A helical minibinder against a HEAT repeat protein

The target was a HEAT repeat domain-containing protein from Planctomycetota, or possibly one domain of it, with this sequence: MESERRILSGREKDEAAIRLLEKLQEQLRSSDASNRRRAAFNLSWMQEDGLEILKSALFGNDHITTKNAAAYGLRKMGGRMKKMALEVLKEGLKHRDSSTKQVSRNALQLLGQKVPAGSAPQKQAAKKPRIREISHERRPRVRMDTRRGIGTRRMR

The starting binder was a miniprotein of 68 residues: SKRKRRRFLRLIRRFVRSIIKSGGDISEDALYDFADLAIDFYYKYGDEELFEMAMAILYELKRYRRRR

Here is the predicted structure of the unmutated complex.
């Protein structure tokens, strides 16, 4: 299939590529799981540019939901990118951040890869996480007070 | 401009129809060739909507293939 190259100027073409990659990178941080997964899937088709963004999201300081989406995208990379995506996931097993390690391990298990014994397989972590939603809020300082006001039905 | 977009849309439809007709028997390499065309088209023309459409089609095609 033949297409005409350079219909856009070089500067305009660079801007379009940058804009798309920035949009996808931002979508990886969306609070909506469907948006995160879609962005990761789109990036999985974008060869080295997509690999770089997925790798940065997996190894960066992003929330675990973004890291999960990045790992999903890496799992979906195929063709000539598959080997490199697998290497990124294996590198994640050695990453110092525990979320990155956990996400990378889960992704490798879903791909049927052997996971080195150094990574704890995640089973049904019954309730290990803080089941409570107070995870990392801004600590608006609602300390004990909230605990007491459980008058729940109240009306608040 | 719009003529190139329409030609590319026809290629997409023809590609999808051929995969459905073959019962999803198409190689992953062919999917990547299509993705390369869509990405190259976006790189040349900057059409975000067409790019997202092509990616959605790739998503459906990958799901349609019963690669077991």
């Amino acid at each position: 299939m033949e297409s005409e190259r350079r219909i856009l100027s070089g500067r305009e073409k660079d801007e379009a590529a940058i804009r798309l990659l920035e949009k996808l990178q931002e979508q990886l941080r969306s609070s909506d799981a469907s948006n995160r997964r879609r962005a990761a899937f789109n990036l999985s088709w974008m060869q080295e540019d997509g690999l770089e963004i997925l790798k940065s999201a997996l190894f960066g300081n992003d929330h675990i939901t973004t890291k999960n989406a990045a790992a999903y995208g890496l799992r979906k990379m195929g063709g000539r990118m598959k080997k490199m995506a697998l290497e990124v996931l294996k590198e994640g097993l050695k990453h110092r951040d525990s979320s990155t390690k956990q996400v990378s391990r889960n992704a490798l298990q879903l791909l049927g890869q052997k996971v080195p014994a150094g990574s704890a397989p995640q089973k049904q972590a019954a309730k290990k996480p803080r089941i409570r939603e107070i995870s990392h809020e801004r600590r608006p300082r609602v300390r004990m007070d909230t605990r007491r006001g459980i008058g729940t039905r109240r009306m608040r | 401009s719009k003529r190139k977009r329409r030609r590319f849309l026809r290629l997409i439809r023809r590609f999808v129809r051929s995969i459905i007709k073959s019962g999803g028997d198409i190689s992953e390499d062919a999917l990547y060739d299509f993705a390369d065309l869509a990405i190259d088209f976006y790189y040349k023309y900057g059409d975000e909507e067409l790019f997202e459409m092509a990616m959605a089609i790739l998503y459906e095609l990958k799901r349609y293939r019963r690669r077991r």

All structures and effects on binding described here were predicted by computation, and none was measured in an experiment.

The binder began with its second and third helices against a largely helical site. Binder L31, Y32, A35, L58 and K62 gathered around target W45, while I39, M55 and Y59 met target M46, N42 and F41, respectively. Binder Y42 and F51 covered target L20. Each change below was made to the binder, starting from the best design so far.

The first design carried G46→E, at a loop glycine that had no lasting contact with the target. The predicted effect was strongly positive, and the change was kept. The glutamate lay against target A16 and formed a salt bridge with target R19, and the binder shifted so that its L58 reached target F41. The charge pair probably anchored a previously unattached loop.

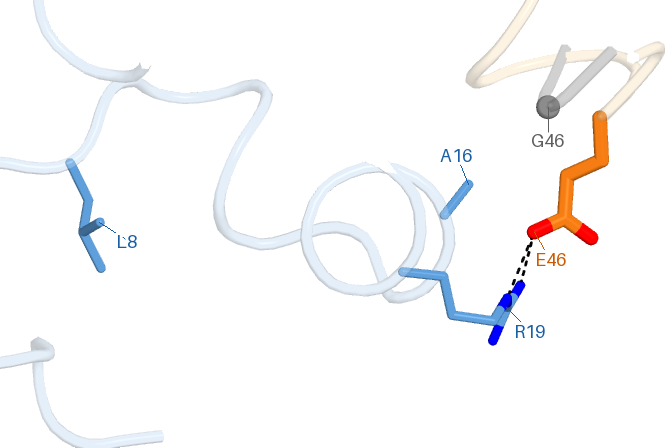
G46→E beside target L8, A16 and R19, with the old side chain in gray, the new one in orange and target residues in blue. Only one of the repeated predictions is pictured each time, with dashes for its possible hydrogen bonds; the description keeps to bonds found in a majority of the models.

Y59→T replaced a tyrosine in the third helix that rested on target F41. The design ranked far worse and could not be placed reliably on the target. Threonine is short, branched and less suited to a helix, and it probably could not replace the ring's broad contact.

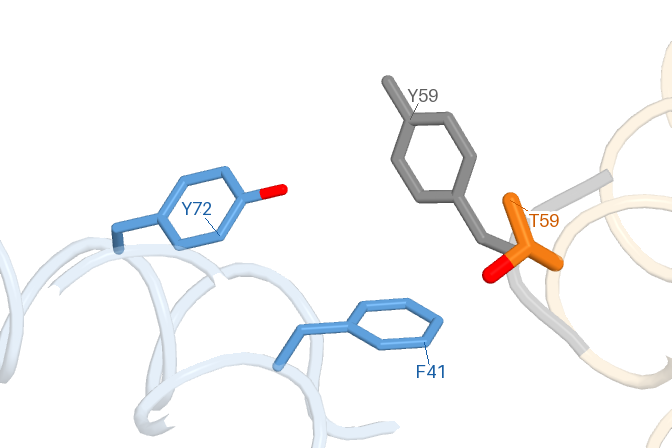
Y59→T with target F41 and Y72.

In the same helix, M55→S shortened a methionine that lay against target N42. This was predicted to be strongly deleterious. The serine formed a hydrogen bond to N42 in a shifted pose, but that bond apparently did not make up for the loss of a long nonpolar side chain.

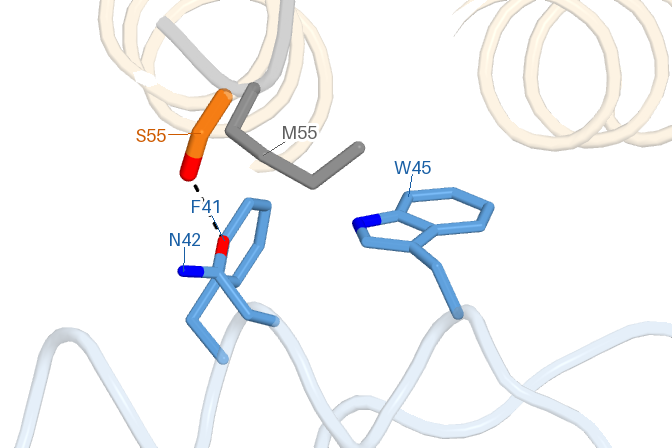
M55→S with target F41, N42 and W45.

E28→P altered a glutamate in the second helix that touched target G78. The predicted effect was large and negative, and no dependable pose emerged. Proline lacks a backbone amide hydrogen and restricts the chain, so it may have distorted the helix where it approached the target.

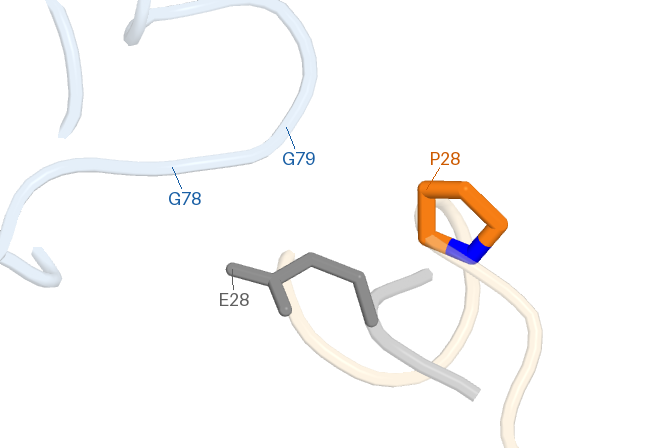
E28→P near target G78 and G79, with the variant laid onto the earlier pose.

M55→D put an acid in place of the methionine beside target N42. This design ranked far worse, and its position on the target was uncertain. Together with the serine result, it suggested that the position needed nonpolar bulk. Burying a carboxylate would also carry a cost in lost hydration.

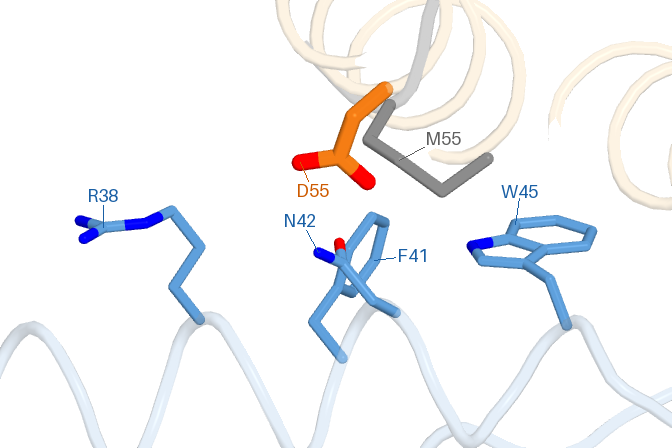
M55→D laid onto the earlier pose, with target R38, F41, N42 and W45.

K62→D reversed the charge of a third-helix lysine that leaned on target W45 and hydrogen-bonded to the backbone of target K76. It was predicted to be beneficial and joined G46→E in the best design so far. The aspartate still touched W45 and now formed a salt bridge with K76, so charge complementarity was the likely gain. As the pose adjusted, binder E28 bonded to the backbone of target G79, and binder M55 reached W45.

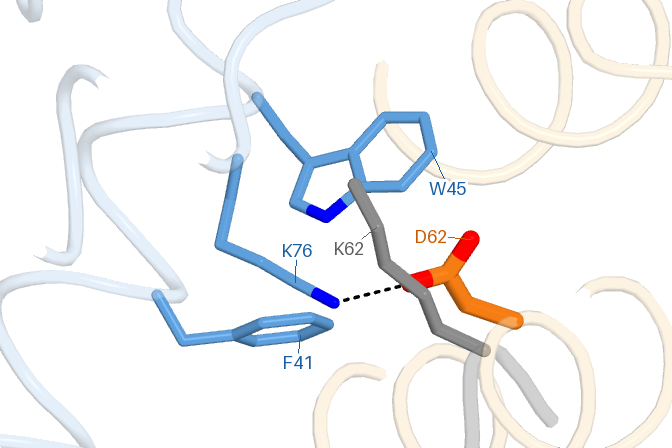
K62→D with target F41, W45 and K76, the old binder laid onto the new pose.

Y59→D removed the tyrosine that by then touched target F41 and S135. The design ranked worse. The aspartate stayed against F41, but the binder moved, its L58 losing F41 while its E52 gained a hydrogen bond to target N42. As with threonine, a small polar residue seemed a poor substitute for the aromatic ring.

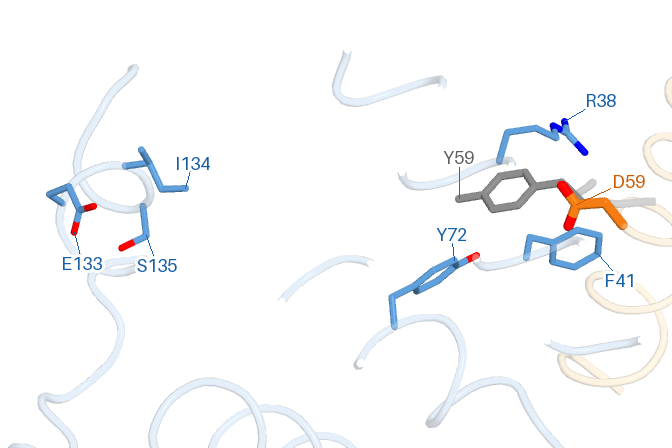
Y59→D among target residues including R38, F41, Y72 and S135.

The next design combined E28→R and D62→S. The glutamate had touched target G78 and bonded to the backbone of G79, while the aspartate had met target W45 and paired with K76. The predicted effect was strongly negative. The arginine kept G78 and bonded to the K76 backbone, but the serine only grazed target F41 and W45, and binder E46 slid off target A16. Loss of the salt bridge was a plausible cause, although the effects of the two changes could not be separated.

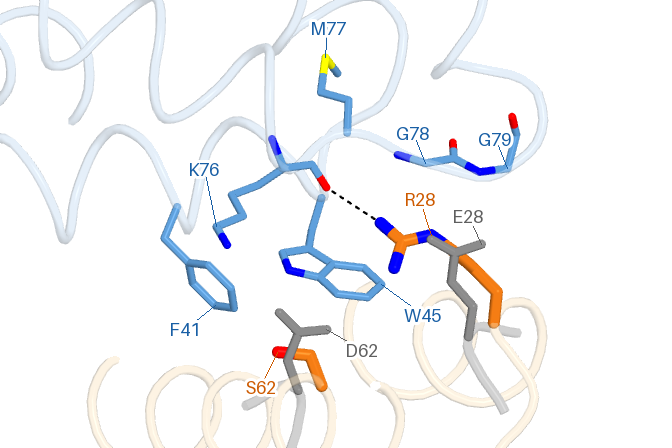
E28→R and D62→S with target F41, W45 and K76 through G79.

Y32→R exchanged a second-helix tyrosine that lay on target W45 and G78 and bonded to the G78 backbone. The design ranked better and became the best design so far. The arginine ran along target W45 and Q47 and hydrogen-bonded to the W45 backbone, and in the new pose binder R66 bonded to the backbone of target K76. Arginine may have suited the position because it can lie against a ring while its tip donates hydrogen bonds.

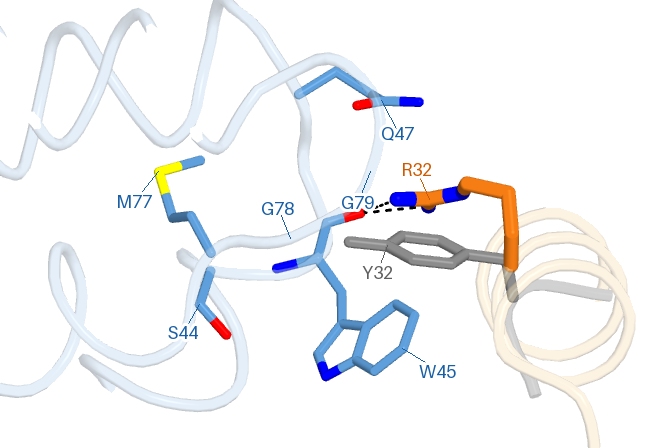
Y32→R with target S44, W45, Q47 and M77 through G79.

D62→L placed a nonpolar residue of similar shape where aspartate touched target W45 and paired with target K76. The change was predicted to be deleterious. Leucine settled against target F41 and W45, but the salt bridge disappeared, as did the hydrogen bonds from binder E28 and R66 to the target backbone. Negative charge appeared to be worth more here than hydrophobic contact.

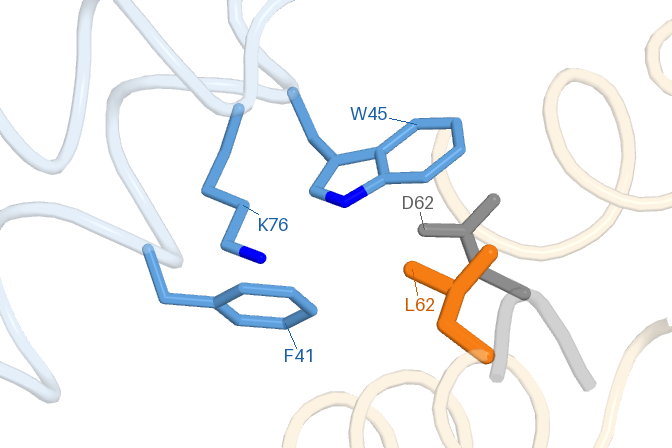
D62→L with target F41, W45 and K76.

K44→E reversed a charge in the second helix, where the lysine only brushed target L8. The change was predicted to be neutral and was not kept. Glutamate made the same marginal contact, as might be expected at the rim of an interface.

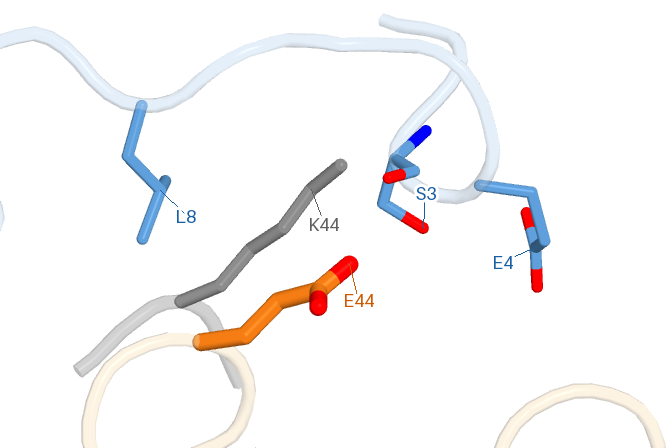
K44→E near target S3, E4 and L8.

R63→D changed a third-helix arginine with no persistent target contact. The design ranked about the same and was set aside. The aspartate also found no partner. A shift in pose cost binder E48 its packing against target K23 and binder E52 its salt bridge with target R38, and the contacts did not explain why those losses were tolerated.

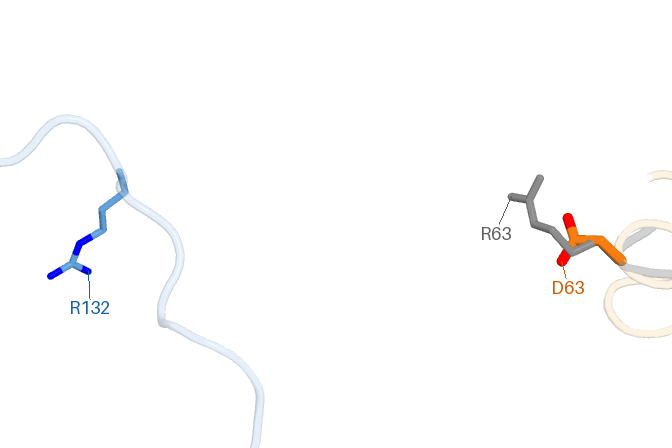
R63→D with target R132.

K44→T put a short, uncharged residue in place of the lysine that skimmed target L8. The predicted effect was neutral, and the lysine stayed. Threonine lightly touched target K13, which also gained a salt bridge with binder D40. That pair may have been too exposed to water to contribute much.

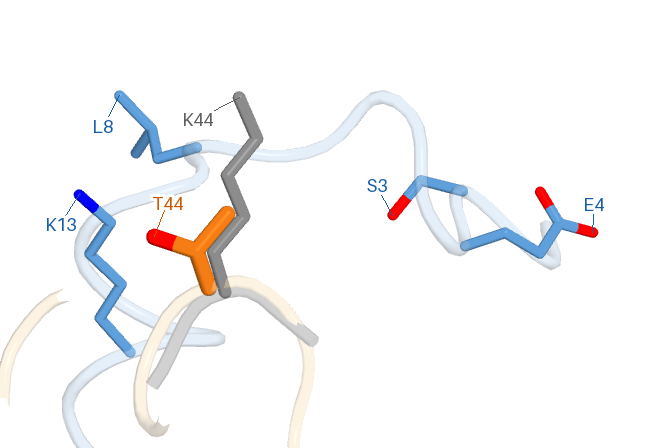
K44→T near target S3, E4, L8 and K13.

Y43→F removed the hydroxyl from a second-helix tyrosine lying on target A16 and A17. The design ranked far worse. Phenylalanine kept those contacts and added target L20, but the binder shifted, and its R32 and R66 lost their hydrogen bonds to the backbones of target W45 and K76. The hydroxyl had no evident partner, though it may have helped to set the ring's position and thereby the wider pose.

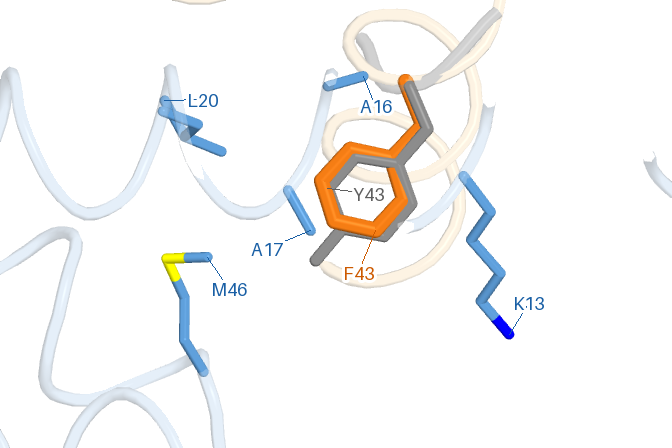
Y43→F with target K13, A16, A17, L20 and M46.

R63→Y and R66→D were made together in the third helix. R63 had no regular target contact, whereas R66 lay against target K76, bonding to its backbone but bringing like charges close. The pair was predicted to be beneficial, and both were carried forward. D66 formed a salt bridge with K76, while Y63 remained unengaged. In the adjusted pose, binder I39 reached target W45 and binder Y59 touched and hydrogen-bonded to target R37, although binder E48 no longer packed against target K23. Replacing repulsion with attraction was the likeliest explanation, but neither change was tested alone.

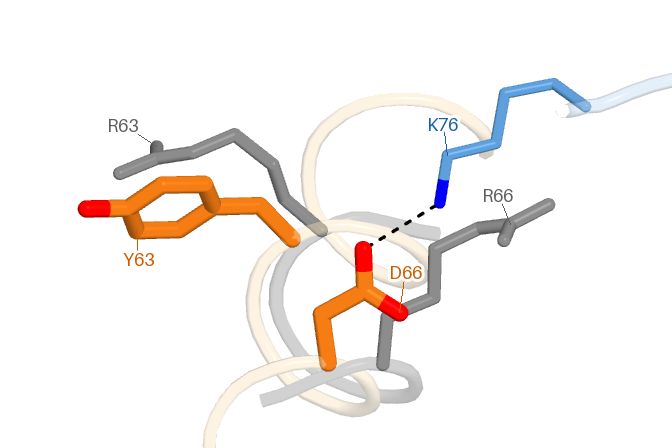
R63→Y and R66→D with target K76, the old binder laid onto the new pose.

E48→M replaced a third-helix glutamate that held a salt bridge with target K23. The predicted effect was negative. Methionine lay against target L20 and K23, and the shifted binder brought its Y43 to target A16 and its E52 to target N42. However, binder I39 left target W45 and binder Y59 left target R37. The charge pair had probably helped to keep the helices aligned on the site.

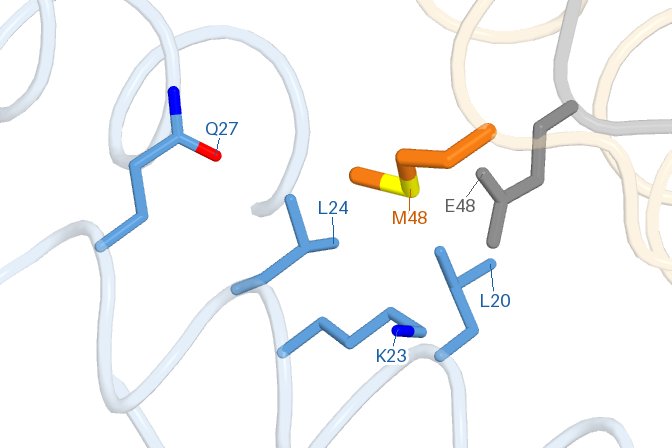
E48→M with target L20, K23, L24 and Q27.

R68→Q altered the binder's C-terminal residue, which had no stable contact with the target. It was predicted to be neutral and was not retained. The glutamine was equally free, presumably because this end of the chain lay outside the interface.

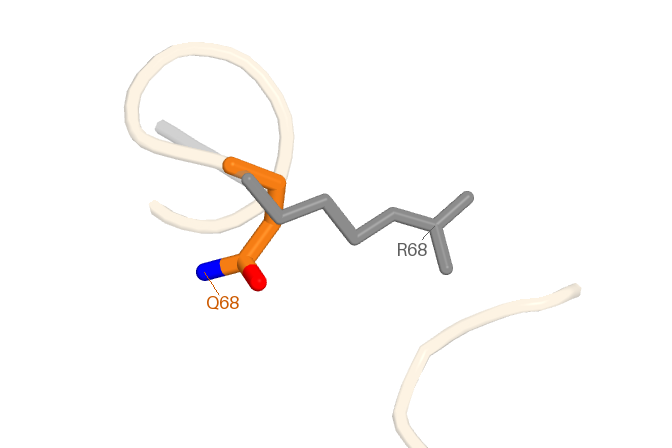
R68→Q, with no target residue near enough to be drawn.

Y43→L substituted an aliphatic side chain for the tyrosine, which at this stage rested on target A17. The design ranked worse. Leucine touched target K13, A16 and A17, but the pose moved, parting binder I39 from target W45, breaking the salt bridge from binder E52 to target R38, and loosening binder Y59 against target R37. As with phenylalanine, added local contact came with distant losses, suggesting that tyrosine helped to orient the binder.

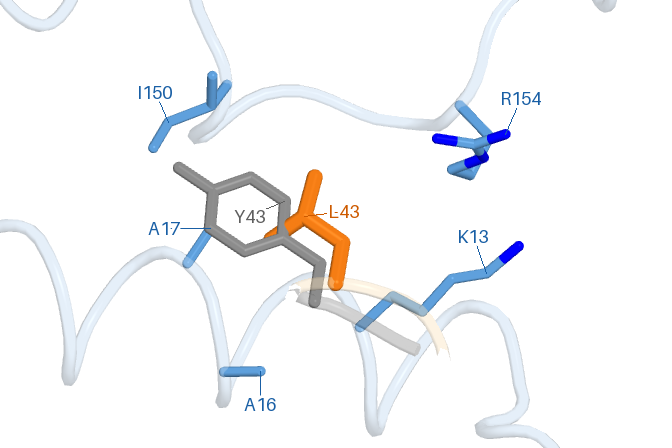
Y43→L with target residues including K13, A16 and A17, the old binder laid onto the new pose.

K44→E was tried again, now with the lysine just grazing target K13. The design ranked about the same, and the change was not adopted. The glutamate had no lasting contact, although a shift brought binder Y43 against target M46. Charge at position 44 seemed to matter little.

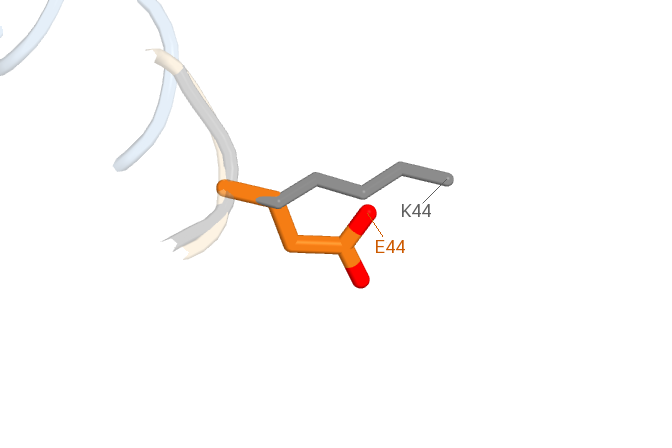
K44→E with the old binder laid onto the new pose and no target residue close enough to be drawn.

The best design overall carried Y32→R, G46→E, K62→D, R63→Y and R66→D. It ranked far better than the start, and its interface was predicted with confidence. Its sequence was: SKRKRRRFLRLIRRFVRSIIKSGGDISEDALRDFADLAIDFYYKYEDEELFEMAMAILYELDYYRDRR

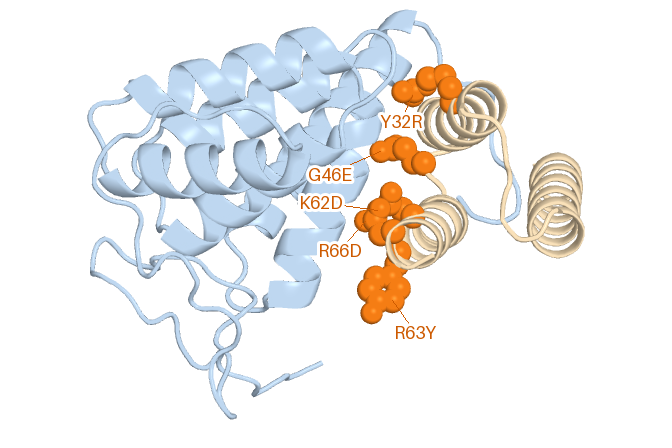
The final complex, with the target in pale blue, the binder in pale orange and side chains that differ from the start as orange spheres.

The predictions favored a binder with a largely nonpolar center. Binder L31, A35, I39, M55 and L58 surrounded target W45, while binder Y42 and F51 covered target L20. Of these, only M55 was varied, and its long nonpolar chain was preferred to serine or aspartate. Arginine was favored at binder position 32, where it lay on target W45 and bonded to its backbone. Tyrosine was favored at 59, against target R37, R38 and F41, and at 43, against target A17.

Around that center, the predictions favored acidic residues facing the target's basic ones: binder E46 with target R19, E48 with K23, and D62 and D66 with K76, although D66 was tested only alongside Y63. Binder E52 also paired with target R38 but was never varied. Binder positions 44, 63 and 68 tolerated the changes tried, and an acid without a partner brought no predicted gain. The changes to avoid were small polar residues at 55 or 59, proline at 28, nonpolar replacements for the acids at 48 and 62, and phenylalanine or leucine at 43, even where the new side chain appeared to make more local contact.